The starting design was a 112-residue nanobody (VHH) that found no reliable pose on its target, a barstar family protein from an unclassified Crossiella, or possibly one domain of it. All structures and binding effects described here were computed, and none was measured.

Target sequence: MTAVEHVVDGSELRTKRAVLQAFARALSFPDYFGANLDALYDCLTDLSWLPDGAHRLHWTHAEVLRRSDPAAFAGISEVLADAVAANPRLTVQVSA

Starting nanobody: EVQLVESGGGLVQAGGSLRLSCVASGIPLSFLYLAWYRQPPGNERDWVATISELRTKYADSVKGRFTVSRDNAKNTLYLQMNSLEPEDTATYYCWDAFSNIWGQGTLVTVSS

The predicted pose of the binder on its target:
């Protein structure tokens, strides 16, 4: 069973805001998305605007954010894990 | 190609201690979101503990007895189990939430 794949290329994404905006573009978040961690969790546990079925978020070159803003990397990672646990439609792959 | 390999299981008497290891390969541990689960004989897998950069969480049944930790240099997650009870008998699994990959499991048997 193949999920719809959504790729975020993190190679130039050095801030929390840049990564969150990239997630918003990749997963087509609603226009009211405020680029914060609570908003990220709400959108990831919803996904009702995407086609029915499973969705996979693949964040590549994530070490760029981890090096430039370790606290942001940790916070985003927590939200991703919490969202995957709460939403069976969502899976995540994080790559360095 | 994330791979998780558990070890450290064995037979231990009630009240004893045991430390389990989960070695990750294919990616640094900091890019994984890891948890311990256990499956008692003939039962479903139960959540035991989760560790992240920000917090550690434990199931009520193991609080105060089990401690999860990690060593990024060895790419290894640990579960220190103290004051073991026969009810802790299970196959213990390491799981990565991001990739949904499980290890093969390591059997812990606690005798009375």
């Amino acid at each position: 069973m193949t999920a719809v794949e959504h790729v975020v290329d993190g190679s130039e994404l050095r801030t929390k805001r840049a990564v969150l905006q990239a997630f918003a573009r990749a997963l087509s978040f609603p226009d009211y998305f405020g680029a914060n961690l609570d908003a990220l969790y709400d959108c990831l546990t919803d996904l009702s605007w995407l086609p029915d079925g499973a969705h996979r978020l693949h964040w590549t070159h994530a070490e760029v954010l981890r090096r430039s803003d370790p606290a942001a990397f940790a916070g985003i990672s927590e939200v991703l894990a919490d969202a995957v646990a709460a939403n069976p439609r969502l899976t995540v792959q994080v790559s360095a | 190609e994330v791979q998780l390999v558990e070890s450290g299981g064995g037979l231990v008497q009630a009240g004893g201690s045991l430390r389990l290891s989960c070695v990750a390969s294919g990616i640094p541990l900091s890019f994984l979101y890891l948890a311990w689960y256990r499956q008692p004989p003939g039962n479903e897998r139960d959540w035991v503990a989760t560790i992240s950069e920000l917090r550690t969480k434990y199931a009520d049944s193991v609080k105060g007895r089990f401690t999860v930790s990690r060593d990024n240099a060895k790419n290894t997650l640990y579960l220190q189990m103290n004051s073991l009870e026969p009810e802790d008998t299970a196959t213990y699994y390491c799981w990565d939430a991001f990739s949904n990959i499980w290890g093969q499991g390591t059997l812990v048997t606690v005798s009375s």

Residues are numbered sequentially along each chain, not by an antibody scheme. Every replacement was made in the binder, and each variant was compared with the template, the best design up to that point.

## Tyr33Asp/Ser52Lys

The first variant put opposite charges at Tyr33 in CDR1 and Ser52 in CDR2, neither of which had established contacts. Binding was predicted to worsen. No dependable pose emerged, and the two effects could not be separated.

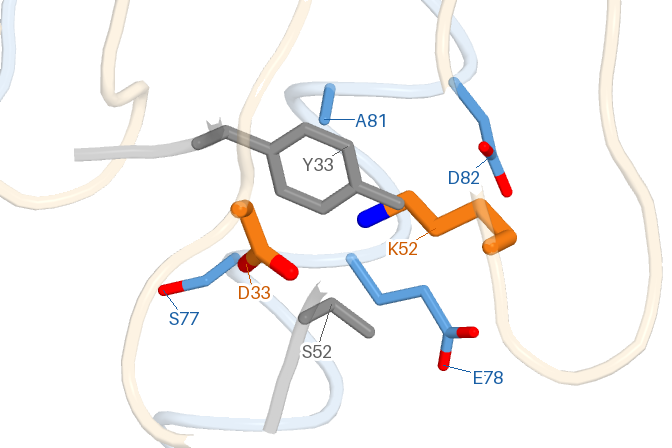
Tyr33Asp/Ser52Lys near target Ser77, Glu78, Ala81 and Asp82, with old side chains in gray, new ones in orange and target residues in blue. Only one of the repeated predictions is pictured each time, with dashes for its possible hydrogen bonds; a bond that most other predictions lack is treated as absent in the text.

## Phe98Trp

Phe98 in CDR3, also without known partners, was enlarged to tryptophan. The target was expected to find this variant a looser partner. The pose remained uncertain, so any penalty for extra bulk was conjecture.

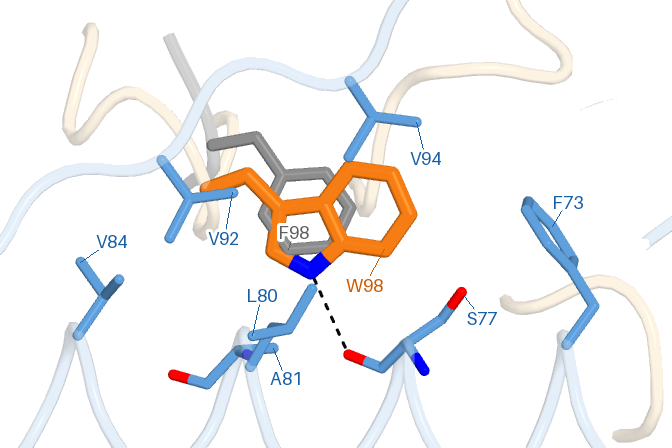
Phe98Trp with target Phe73, Ser77, Leu80, Ala81 and neighbouring valines.

## Ser52Arg

Ser52 was next replaced alone, by the long, positively charged arginine. This loosened the predicted grip. There was still no reliable interface to explain the loss.

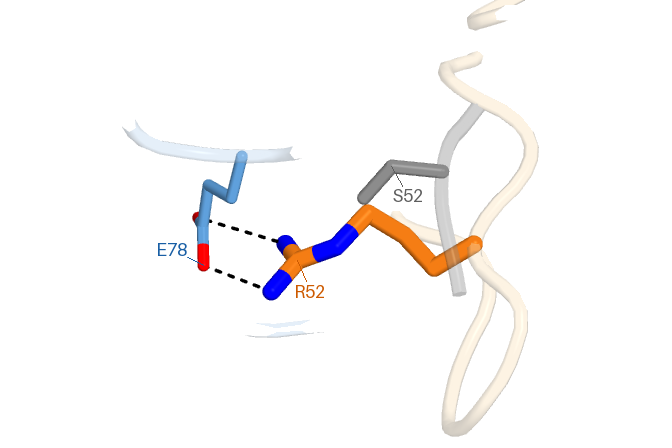
Ser52Arg beside target Glu78.

## Glu53Leu

Glu53 in CDR2, which had no defined contacts, traded its charge for a hydrophobic branch. Predicted binding held about level. The pose stayed unresolved, and the template was retained.

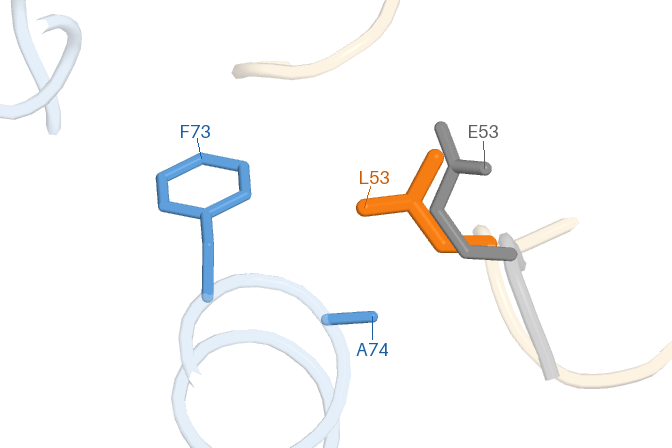
Glu53Leu with target Phe73 and Ala74.

## Phe31Gly

Phe31 in CDR1, likewise without settled partners, lost its whole side chain. In the calculations the target found an essentially unchanged partner. With neither design reliably docked, this said little about the ring's value in a formed interface.

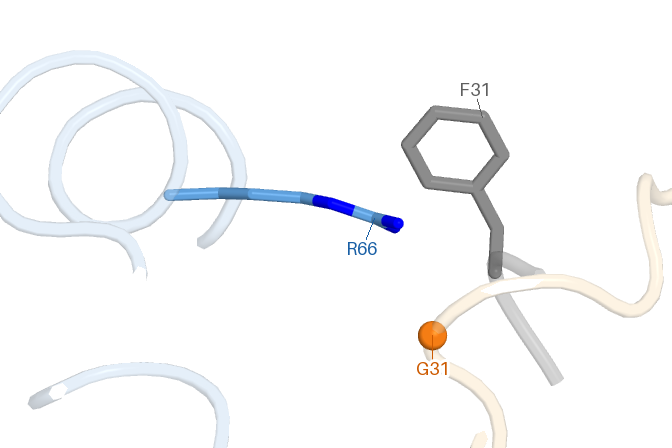
Phe31Gly near target Arg66, with the old binder laid onto the new pose.

## Phe98Met

Flexible methionine took the place of the Phe98 ring. The modelled grip weakened. No trustworthy contacts appeared that could account for it.

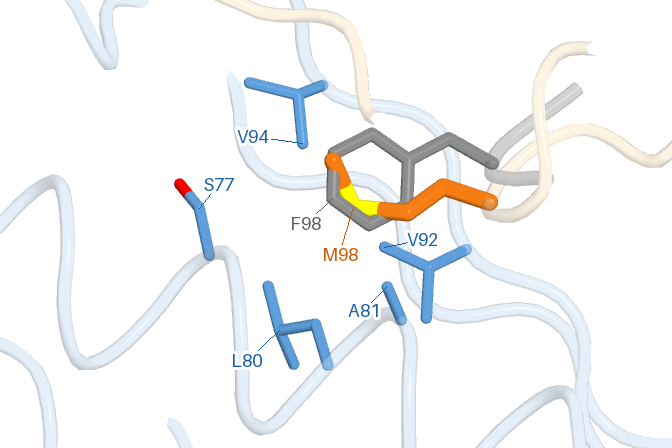
Phe98Met with target Ser77, Leu80, Ala81, Val92 and Val94.

## Phe98Leu

Phe98 then became leucine, another aliphatic residue. Computed binding stayed about the same, again without a settled pose. None of these three hydrophobic alternatives had bettered phenylalanine, which remained in the template.

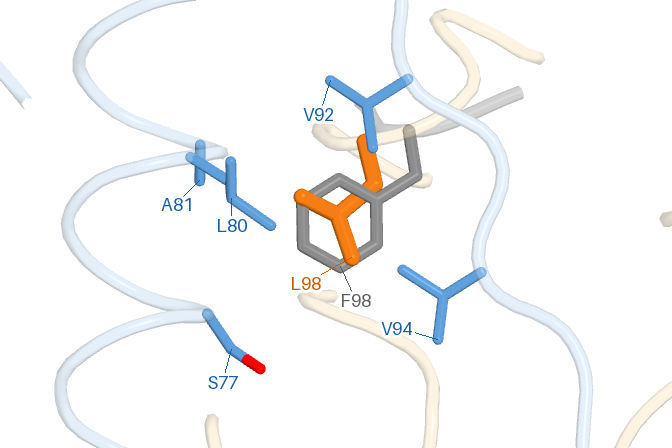
Phe98Leu with target Ser77, Leu80, Ala81, Val92 and Val94.

## Glu53Asp/Phe98Tyr

At two positions still lacking defined contacts, Glu53 was shortened by one methylene and Phe98 gained a hydroxyl. The target was predicted to find this a far tighter partner, and it became the template.

A convincing pose now emerged. Asp53 formed a salt bridge with target Arg66 and rested against the helical residues Phe73 and Ala74. Tyr98 lay between a helix and a strand of the target, packing against Leu80, Ala81, Val92 and Val94. It hydrogen-bonded to both the side chain and backbone of target Ser77, while its own backbone paired with that of Val92. Tyrosine plausibly suited this site by offering a ring to the hydrophobic residues and a hydroxyl to the serine. Neither replacement was tested alone, however, so the gain belonged to the pair.

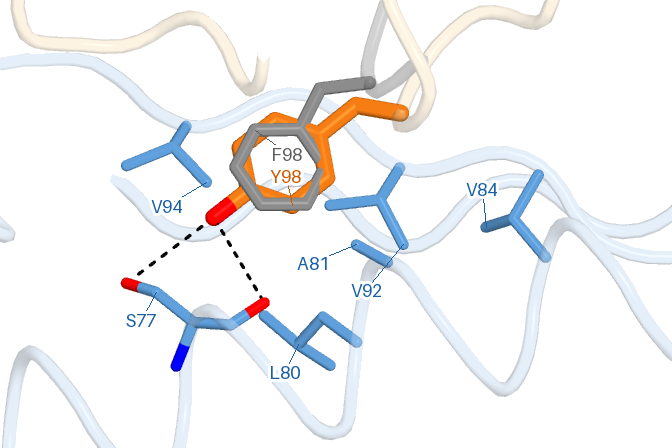
Phe98Tyr among target Ser77, Leu80, Ala81, Val84, Val92 and Val94.

## Asn100Arg

Asn100 in CDR3 made no lasting contact with the target and was replaced by arginine. The predicted grip improved, and the replacement was carried forward.

Arg100 hydrogen-bonded to the backbone of target Val84, Asn87 and Leu90 and packed against Val84 and Pro88, where the helix gives way to a loop. Its length and several hydrogen-bond donors probably let it reach carbonyls that asparagine could not. Elsewhere, binder Phe31 gained contact with target Ala62 and Phe73, Asp53 lost its contact with Phe73, and binder Ser30 exchanged a backbone hydrogen bond to target Arg66 for a side-chain one.

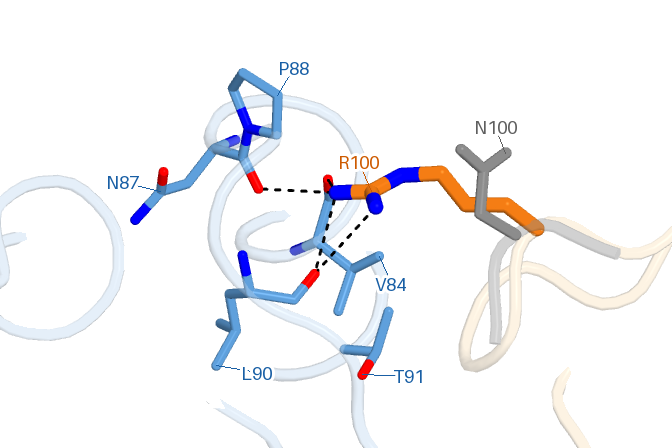
Asn100Arg with target Val84, Asn87, Pro88, Leu90 and Thr91.

## Tyr33Asp/Ser99Gly

In this template, Tyr33 lay against the target helix at Ser77, Glu78 and Ala81, while Ser99 in CDR3 only grazed target Val92. They became aspartate and glycine. Predicted binding worsened sharply, and the pose was no longer reliable. Aspartate may have sacrificed packing and repelled target Glu78, and glycine may have loosened CDR3, but their shares were unknown.

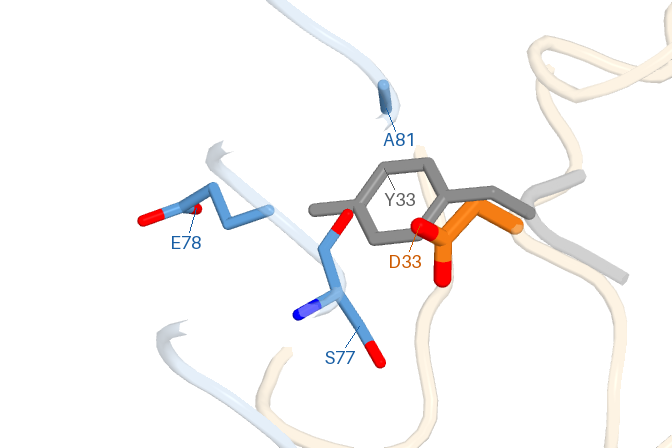
Tyr33Asp with target Ser77, Glu78 and Ala81, the variant laid onto the earlier design's pose.

## Tyr33Gly

This variant removed the Tyr33 side chain from the same helical patch without adding a charge. The target was expected to find it a far looser partner. The defined pose disappeared, suggesting that loss of the ring's packing was enough to undo the interface, even without electrostatic repulsion.

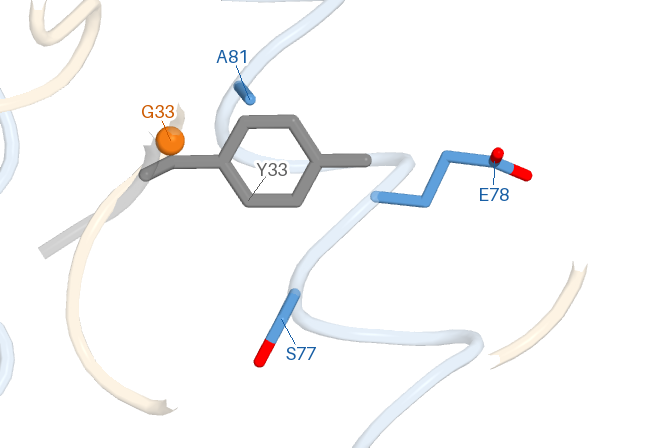
Tyr33Gly facing target Ser77, Glu78 and Ala81.

## Tyr98Asn

Tyr98, hydrogen-bonded to target Ser77 and Val92 and set among hydrophobic side chains, became asparagine. The computed grip loosened greatly, and no secure pose remained. Asparagine can form hydrogen bonds, but was probably too short and polar to fill the space between helix and strand.

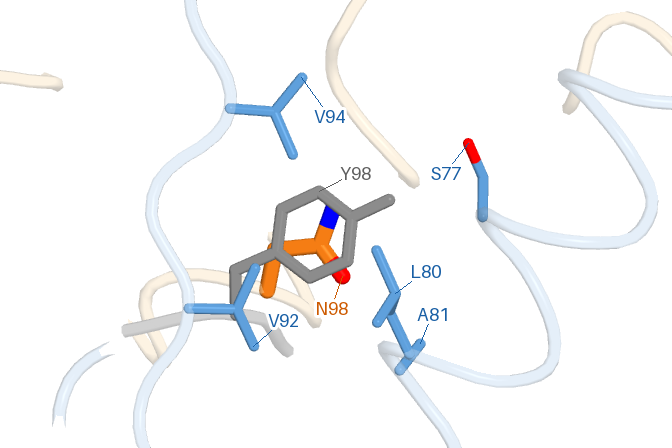
Tyr98Asn with target Ser77, Leu80, Ala81, Val92 and Val94.

## Ser99Thr

Ser99, in marginal contact with target Val92, gained a methyl group. Binding was predicted to worsen. Thr99 brushed the same valine just as lightly, so the contacts offered no explanation. Branching next to the backbone may have disturbed the loop between Tyr98 and Arg100.

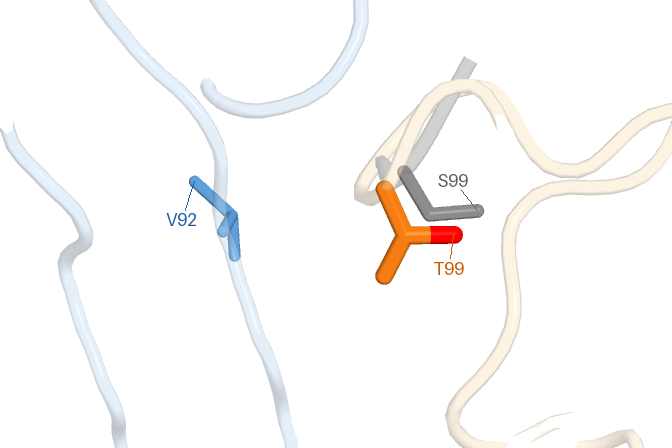
Ser99Thr beside target Val92.

## Leu29Val

Leu29 in CDR1, which had no persistent target contact, was shortened to valine. The target was predicted to find a tighter partner, and this variant became the template.

Val29 made no steady contact either, but its surroundings changed. Binder Phe31 gained packing against target Arg66, and Asp53 regained target Phe73. Against that, the hydrogen bond from binder Ser30 to Arg66 was lost, binder Ala97 left target Ala81, and the framework's Arg70 came close to the like-charged Arg66. The benefit was presumably indirect, perhaps a reseating of CDR1, though these mixed changes did not establish a cause.

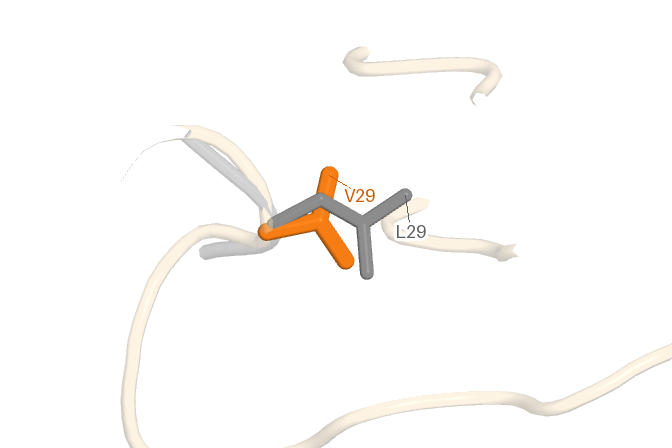
Leu29Val, with no target residue close enough to be drawn.

## Tyr33His/Tyr98Arg

Tyr33, on the target helix, became histidine, and Tyr98, between helix and strand, became arginine. The modelled grip weakened severely, leaving no dependable pose. The smaller histidine may have covered the helix poorly, and arginine would have brought a charge into a largely hydrophobic site. Either or both could have been responsible.

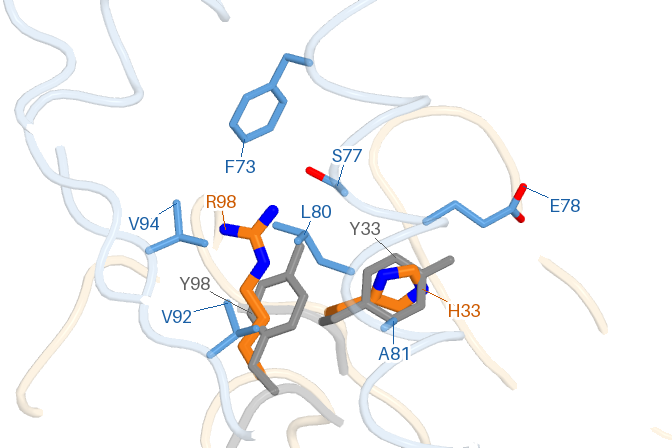
Tyr33His/Tyr98Arg with target Phe73, Ser77, Glu78, Leu80, Ala81, Val92 and Val94, the variant laid onto the earlier design's pose.

## Asp53Gln/Leu54Asp

Asp53 held the salt bridge to target Arg66 and touched Phe73 and Ala74, while its CDR2 neighbour Leu54 packed against target Ala74 and Glu78. This variant moved the negative charge from position 53 to 54. Predicted binding worsened greatly.

Gln53 kept the packing but lost the salt bridge, and Asp54 gave up leucine's contacts while sitting near the like-charged target Glu78. Binder Tyr33 and Ser52 gained hydrogen bonds to Glu78, but Tyr33 lost its packing on target Ser77, and binder Phe31 and Arg70 drew away from Arg66. Lost attraction and new repulsion probably both contributed, although neither was isolated.

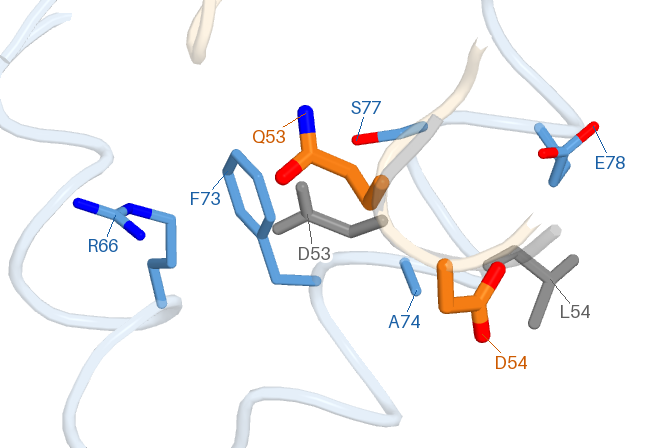
Asp53Gln/Leu54Asp with target Arg66, Phe73, Ala74, Ser77 and Glu78.

## The resulting design

The best design carried Leu29Val/Glu53Asp/Phe98Tyr/Asn100Arg. It had a well-defined modelled interface and was predicted to bind far better than the start.

Final nanobody: EVQLVESGGGLVQAGGSLRLSCVASGIPVSFLYLAWYRQPPGNERDWVATISDLRTKYADSVKGRFTVSRDNAKNTLYLQMNSLEPEDTATYYCWDAYSRIWGQGTLVTVSS

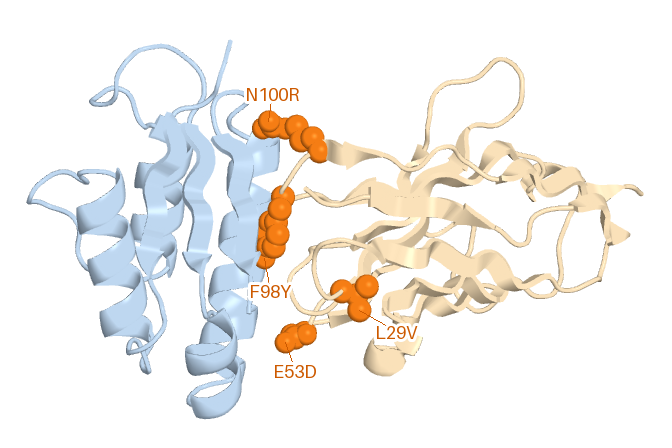
The whole final complex, with the target in pale blue, the binder in pale orange and side chains that differ from the start as orange spheres.

## What the target favored

The predictions favored two tyrosines at the heart of the interface. Binder Tyr98 combined hydrophobic packing between helix and strand with hydrogen bonds to target Ser77, and Tyr33 covered the helix at Ser77, Glu78 and Ala81. Around them, the preferred design had a short acid at position 53 facing target Arg66, a hydrophobic residue at 54, and a long hydrogen-bond donor at 100, where arginine finally reached the backbone of target Val84, Asn87, Pro88 and Leu90. Valine was preferred to leucine at 29, and serine to threonine at 99.

Binder Phe31 spread across target Ala62, Glu63, Arg66, Phe73, Val94 and Ala96, Ile27 touched target Gln93, and Arg55 formed a salt bridge with target Glu78. These three were not varied in the docked design, so their importance remained uncertain.

The predictions argued against shrinking either tyrosine and, less certainly because the replacements came in pairs, against placing a charge at 98, neutralizing 53, or setting an acid at 33 or 54 beside target Glu78.